The target was a NIPSNAP domain-containing protein from Pseudomonadota.

Target sequence: MIVEMRTYSLTPGSVSKWLRLYEEKGFPVHKEILGNLIGYFHTEIGDVNEVIHMWGYESFEDRQQRRAQLAKHADWQAFLADALPILQTQQIKILSCATFSPIR

Starting antibody Fv, numbered sequentially along each chain: VH: EVKLQQSGAELVKPGASVKLSCTASGFTITDFFIHWVKQRPGQGLEWIGRILLSRGDLKYDPKFQGKATITVDMYSNIAYLRLTSLTSEDTAVYYCGRYGGSVKKSLWGAGTTVTVSS VL: DIELTQSPSSVPVTLGESVSISCRSSTSLVEGFGIAEIYWFLQRPGQSPQLLIYYTLFRASGVSDRFSGSGSGTDFTLRISRVEAGDFGVYYCLQGSDSPSTFGSGTKLEIK

All structures were modelled, and every outcome is a prediction drawn from a computed interface score, not a measurement.

Round 1 applied heavy-chain G101→P + light-chain F58→P, and the result was far inferior to the starting design by the score. G101, in CDR-H3, had grazed target L84, P85, L87 and Q88, while F58, in CDR-L2, had rested on the helical target residues L80, A81 and L84. The variant could not be placed reliably. Proline restricts the backbone and cannot supply an aromatic face, but the effects of the two replacements could not be separated.

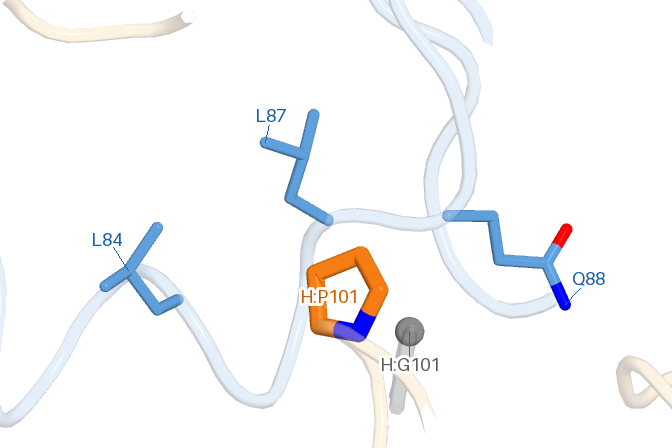
Heavy-chain G101→P beside target L84, L87 and Q88, with the old side chain gray, the new one orange and target residues blue. These views use one predicted model apiece and draw its polar contacts as dashes; the description keeps to bonds found in a majority of the models.

In round 2, heavy-chain F33→Y + light-chain L57→R proved inferior by the score. F33 of CDR-H1 had lain against target T89, and L57 of CDR-L2 against target Q77. Both replacements brought polar groups to packing positions, which may have been costly, but no dependable pose emerged to show which mattered. The starting design remained the current lead.

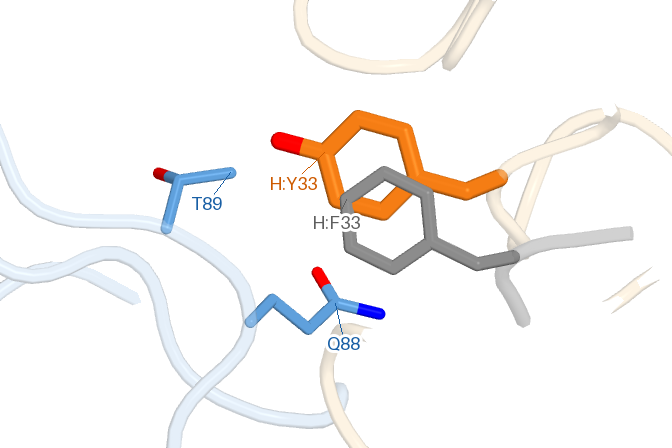
Heavy-chain F33→Y with target Q88 and T89.

Round 3 combined heavy-chain L52→K + K104→H and left the score essentially unchanged. In CDR-H2, position 52 lost its faint contact with target Q88 and T89. In CDR-H3, H104 hydrogen-bonded to target D82, whereas K104 had packed against P85. The pose shifted, with heavy-chain R55 and S102 gaining bonds to the target's P12 backbone and K17, and heavy-chain D31 and R55 losing theirs to its Q88 and N49 backbone. Gains and losses apparently balanced, and the pair was not kept.

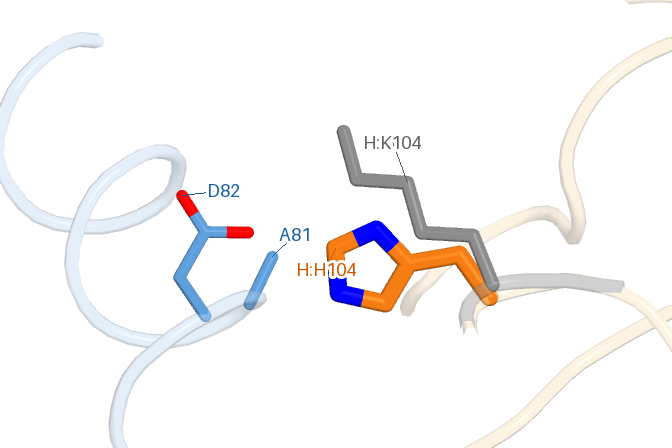
Heavy-chain K104→H with target A81 and D82, the old binder overlaid on the new pose.

Heavy-chain G101→K, in round 4, was superior by the score and became the current lead. Glycine had only brushed the target here, while lysine packed against Q88 on a target strand. No salt bridge appeared, so its long aliphatic stem was probably more useful than its charge. Heavy-chain D31 also gained packing on target P12, light-chain Y54 moved from target L84 to P85, and heavy-chain S102 lost its hydrogen bond to target T11.

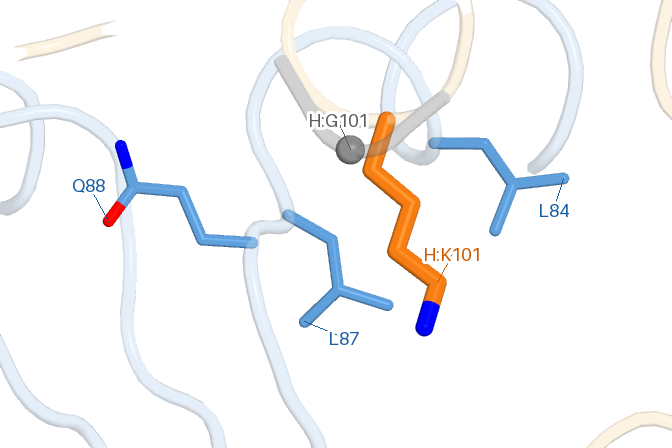
Heavy-chain G101→K with target L84, L87 and Q88.

Round 5 tested light-chain F58→V, which scored far below the current lead. The phenyl ring had covered target Q77, L80, A81 and L84, and without it the model found no convincing pose. Valine is also hydrophobic, but it is short and branched, so this helical face seemed to require reach and breadth as well as nonpolar character.

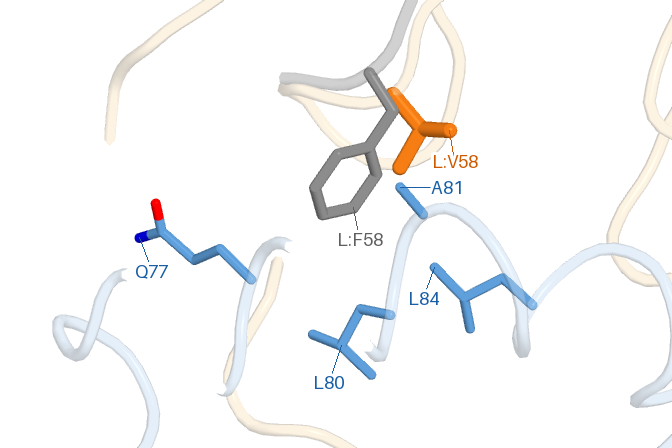
Light-chain F58→V with target Q77, L80, A81 and L84.

Heavy-chain R55→K + light-chain F58→V followed in round 6 and was markedly inferior by the score, again without a reliable pose. R55, in CDR-H2, had packed on target S9 and hydrogen-bonded to target Q88 and the backbones of L10 and N49. Lysine keeps the charge but lacks arginine's broad array of donors. However, the valine alone had already caused a large drop, so the round said little about position 55.

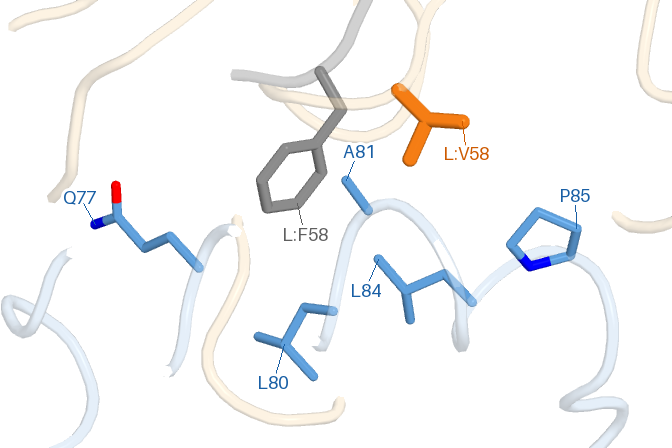
Light-chain F58→V with target Q77, L80, A81, L84 and P85.

By the score, heavy-chain S102→G in round 7 was superior, and it was carried forward. This CDR-H3 position retained its backbone-to-backbone hydrogen bond with target L87, and the glycine backbone added one to target T11. Removing the side chain may have let the loop settle more comfortably against the target, where main-chain groups did the bonding.

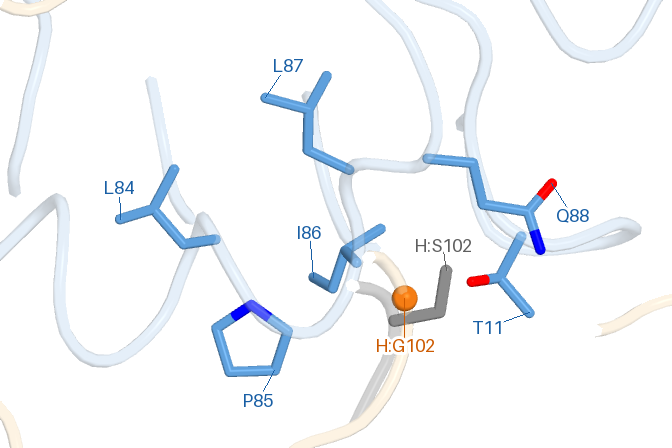
Heavy-chain S102→G with target T11 and the stretch from L84 to Q88.

The neighbouring replacement, heavy-chain V103→I, gave an inferior score in round 8. Valine had made a backbone-to-backbone hydrogen bond with target P85, which isoleucine merely skimmed. Heavy-chain F32 also lost its packing on target T11. The extra carbon probably disturbed the alignment of CDR-H3 with the target loop, so valine was retained.

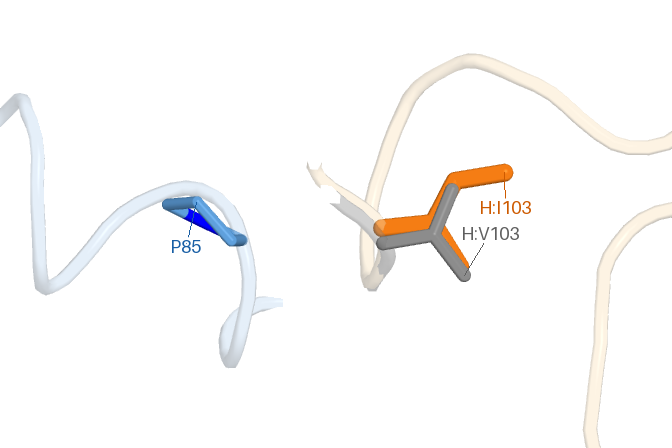
Heavy-chain V103→I with target P85.

Round 9 introduced heavy-chain K104→N + light-chain E31→D, a pair that was superior by the score and entered the current lead. K104 had by then formed a salt bridge with target D82. Asparagine gave this up but kept the packing on target P85. In CDR-L1, D31 lightly touched target Q90, where E31 had made no lasting contact. The salt bridge was evidently dispensable in this combination, but the contacts did not explain the gain, and neither replacement could be credited alone.

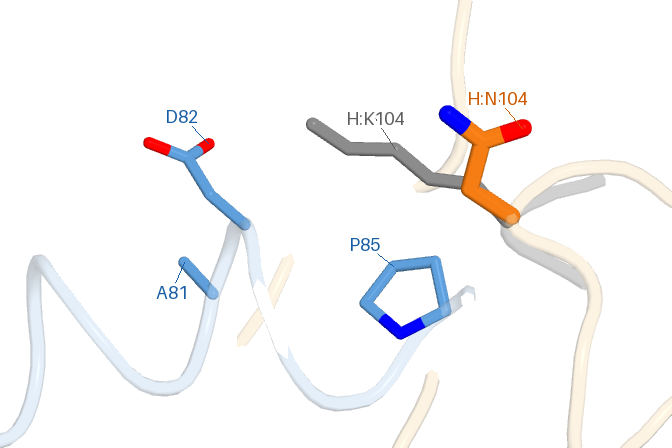
Heavy-chain K104→N with target A81, D82 and P85.

Light-chain Y54→K, at a framework position, was inferior by the score in round 10. Tyrosine had hydrogen-bonded to the backbone of target A81 and packed on P85, whereas lysine kept only a trace of the P85 contact. Heavy-chain R55 lost a bond to target S9, although the light-chain G32 backbone gained one to target R67. A rigid ring tipped with a hydroxyl appeared to suit this site better than a flexible, charged chain.

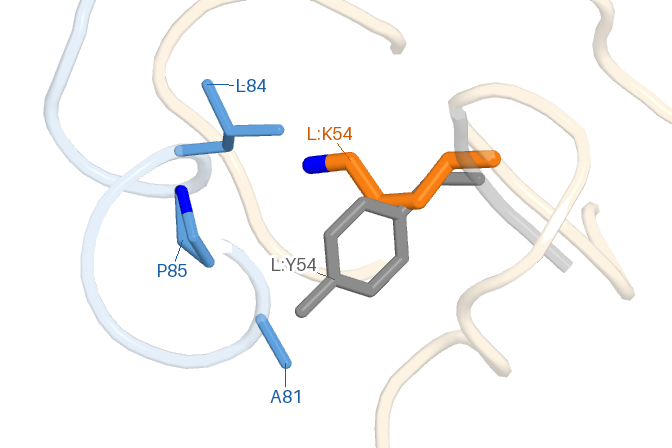
Light-chain Y54→K with target A81, L84 and P85.

In round 11, light-chain G34→N scored about level with the current lead and was not adopted. Glycine at this CDR-L1 position had just reached target A71, and asparagine extended the glancing contact to R67 and A68. The bond between the light-chain G32 backbone and target R67 reappeared, again without a net benefit. This edge of the interface seemed to accommodate a small polar side chain without rewarding it.

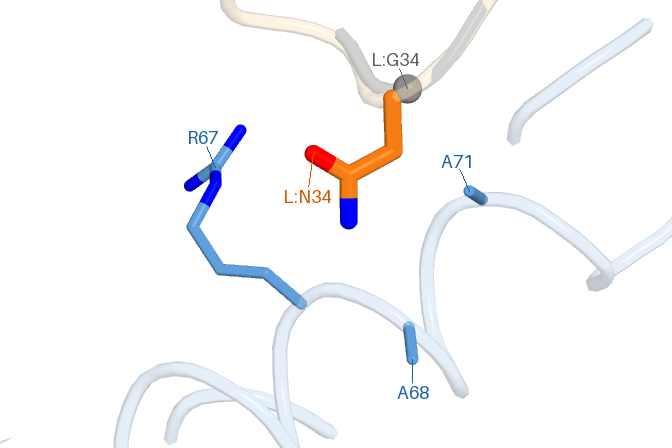
Light-chain G34→N with target R67, A68 and A71.

Round 12 tried light-chain F58→Q, and the score judged it inferior. Glutamine packed only on target A81, giving up Q77, L80 and L84. Light-chain F33 gained contact with target W76, but the hydrogen bonds from heavy-chain R55 to target S9 and from light-chain Y54 to the target A81 backbone were lost. Like valine, glutamine presumably could not cover the helical surface as the ring had.

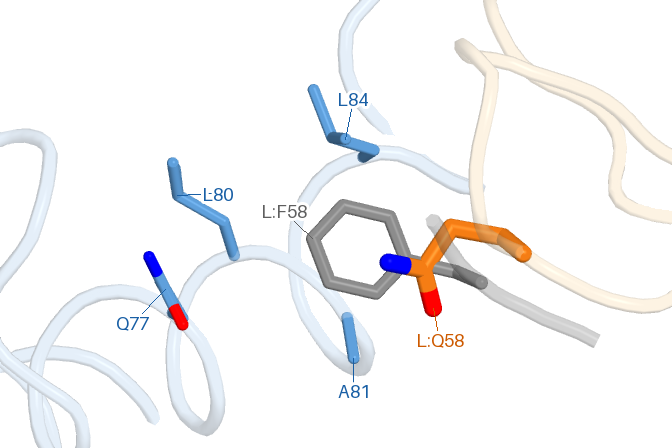
Light-chain F58→Q with target Q77, L80, A81 and L84.

Light-chain I35→G made no appreciable difference to the score in round 13. This CDR-L1 isoleucine had packed on target L80 in the starting design but only grazed it in the current lead, and glycine made no steady contact. The side chain therefore seemed to contribute little by this stage. The current lead kept isoleucine.

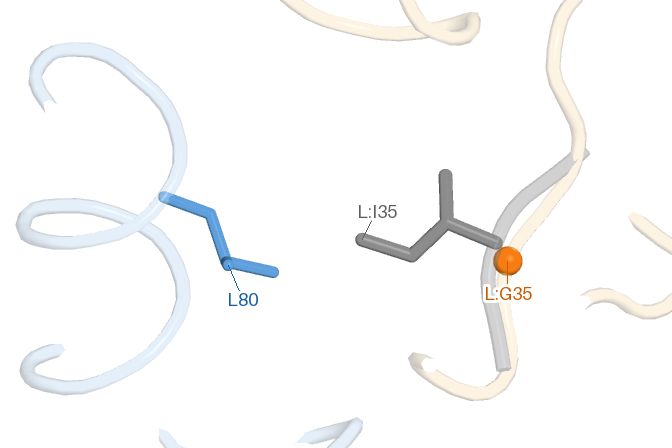
Light-chain I35→G with target L80.

Round 14, light-chain Y55→L in CDR-L2, yielded a design that was far inferior by the score. Leucine packed on target L84 just as tyrosine had, so the direct contact did not account for the drop. Elsewhere, light-chain F58 lost its packing on target L84 and heavy-chain R55 its bond to target S9, while light-chain G32 again bonded to target R67. The tyrosine ring may have helped to position its neighbours around the target's L84.

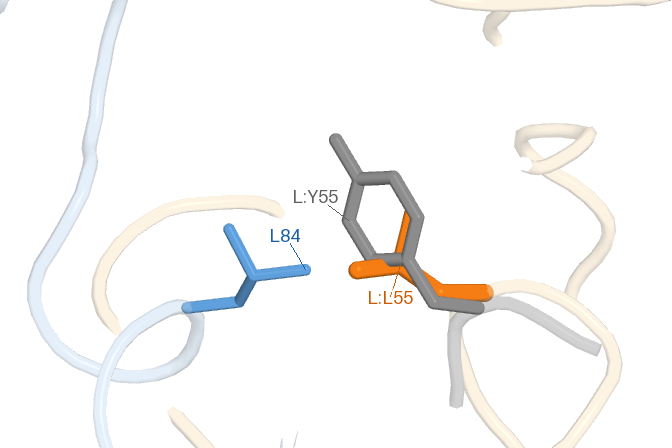
Light-chain Y55→L with target L84.

In round 15, heavy-chain F32→N + Y99→F was superior by the score and became the current lead. F32 of CDR-H1 had packed on target T11, whereas N32 made only slight contact with target Q88. Position 99, in CDR-H3, had no steady target contact with either residue, and heavy-chain G102 lost its bond to target T11. These contacts did not explain the improvement. An effect on loop shape was possible, but neither replacement was tested alone.

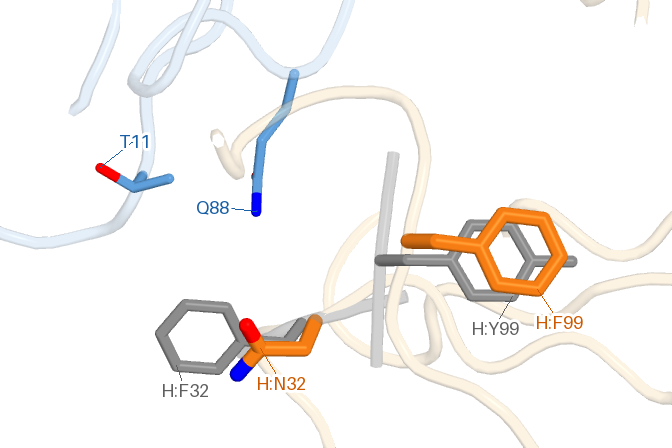
Heavy-chain F32→N + Y99→F with target T11 and Q88.

Light-chain Y55→E fell far short of the current lead by the score in round 16. Tyrosine had lain against target L84, and the glutamate variant had no trustworthy pose. A carboxylate is a poor partner for a leucine side chain. Because nonpolar leucine had also fared badly here, the loss of the aromatic ring was the likelier common cause.

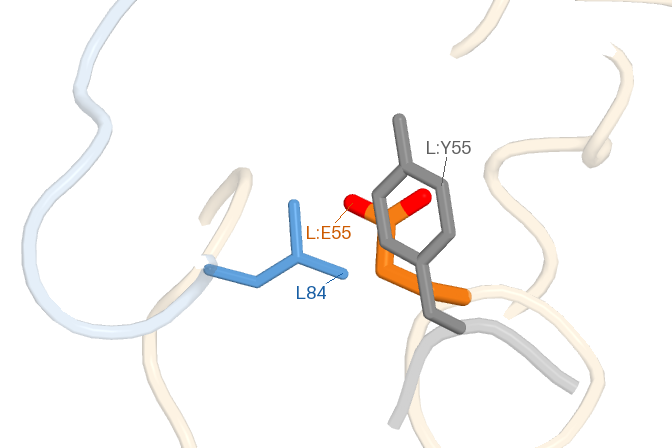
Light-chain Y55→E with target L84.

Round 17 repeated light-chain F58→Q on the updated lead, and this time it was inferior by a wide margin. Packing again shrank from target Q77, L80, A81 and L84 to A81 alone. As before, light-chain F33 picked up target W76 and light-chain Y54 lost its bond to the target A81 backbone. The contacts did not show why the penalty was larger than in round 12.

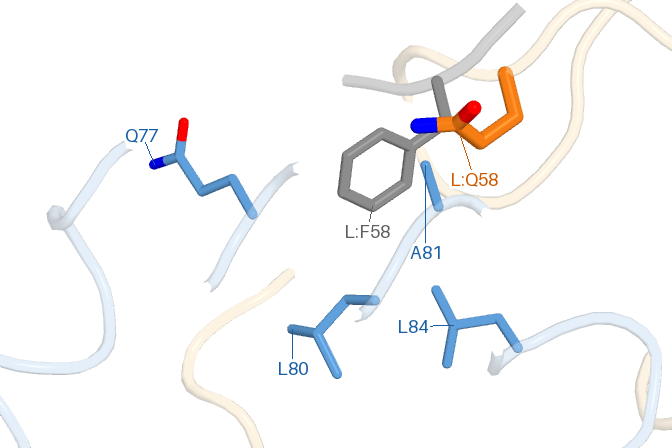
Light-chain F58→Q in the updated lead, with target Q77, L80, A81 and L84.

Heavy-chain L52→F was inferior by the score in round 18. Phenylalanine packed on target Q88, which leucine had scarcely reached, but heavy-chain F33 lost its own packing on that residue and heavy-chain R55 lost its packing on target S9. The larger ring probably crowded neighbours that were already well placed, so leucine stayed.

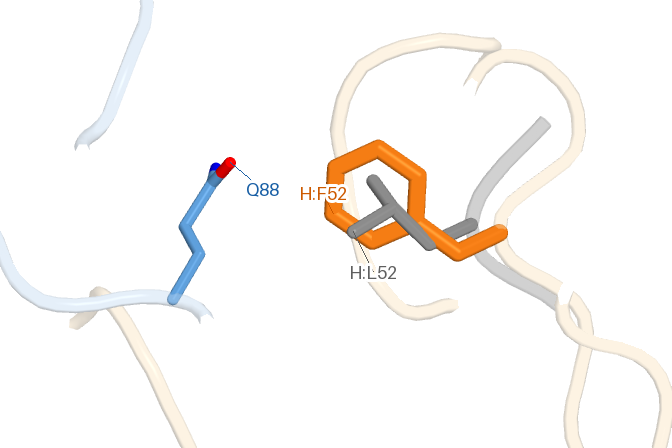
Heavy-chain L52→F with target Q88.

The best design overall was the lead from round 15, which was far superior to the start by the score and had a confidently predicted interface. It carried heavy-chain F32→N + Y99→F + G101→K + S102→G + K104→N and light-chain E31→D.

Final sequence: VH: EVKLQQSGAELVKPGASVKLSCTASGFTITDNFIHWVKQRPGQGLEWIGRILLSRGDLKYDPKFQGKATITVDMYSNIAYLRLTSLTSEDTAVYYCGRFGKGVNKSLWGAGTTVTVSS VL: DIELTQSPSSVPVTLGESVSISCRSSTSLVDGFGIAEIYWFLQRPGQSPQLLIYYTLFRASGVSDRFSGSGSGTDFTLRISRVEAGDFGVYYCLQGSDSPSTFGSGTKLEIK

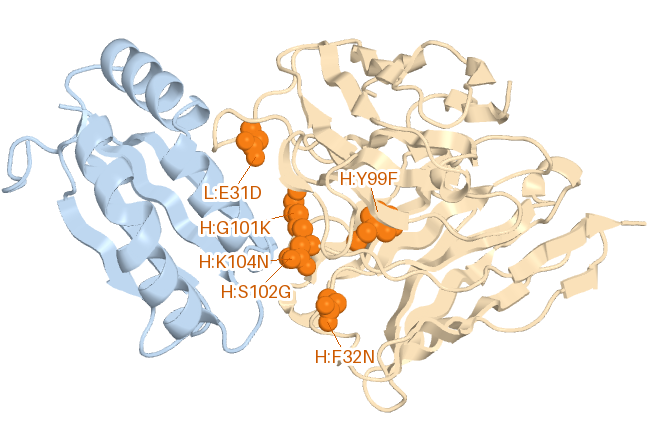
The whole final complex, with the target pale blue, the binder pale orange and side chains that differ from the start as orange spheres.

The predictions favored aromatic cover for the target's helical face at Q77, L80, A81 and L84 and the adjoining P85. Light-chain F58, Y55 and Y54 supplied it, with Y54 also bonding to the target A81 backbone, and every replacement tried at these positions lowered the score. Light-chain F33, which was never varied, spanned target Y8, L80, L84, L87 and Q90, and the neighbouring G32 bonded to target R6 through its backbone.

Along the target's P85 to Q88 stretch, the models favored a close-fitting CDR-H3, with heavy-chain G102 and V103 pairing backbone to backbone with target L87 and P85. Heavy-chain N104 packed on target P85 without needing a charge. Target Q88 was best served by the long side chain of heavy-chain K101, alongside the ring of heavy-chain F33 and a backbone bond from heavy-chain D31. Heavy-chain R55 provided hydrogen bonds to target S9 and the L10 backbone, although its role was never tested in isolation.

Light-chain positions 34 and 35 tolerated the replacements tried, and added bonds to target R67 brought no net gain. The predictions argued against extra bulk at heavy-chain 52 and 103 and, above all, against exchanging the light-chain rings at 54, 55 and 58 for aliphatic, polar or charged side chains.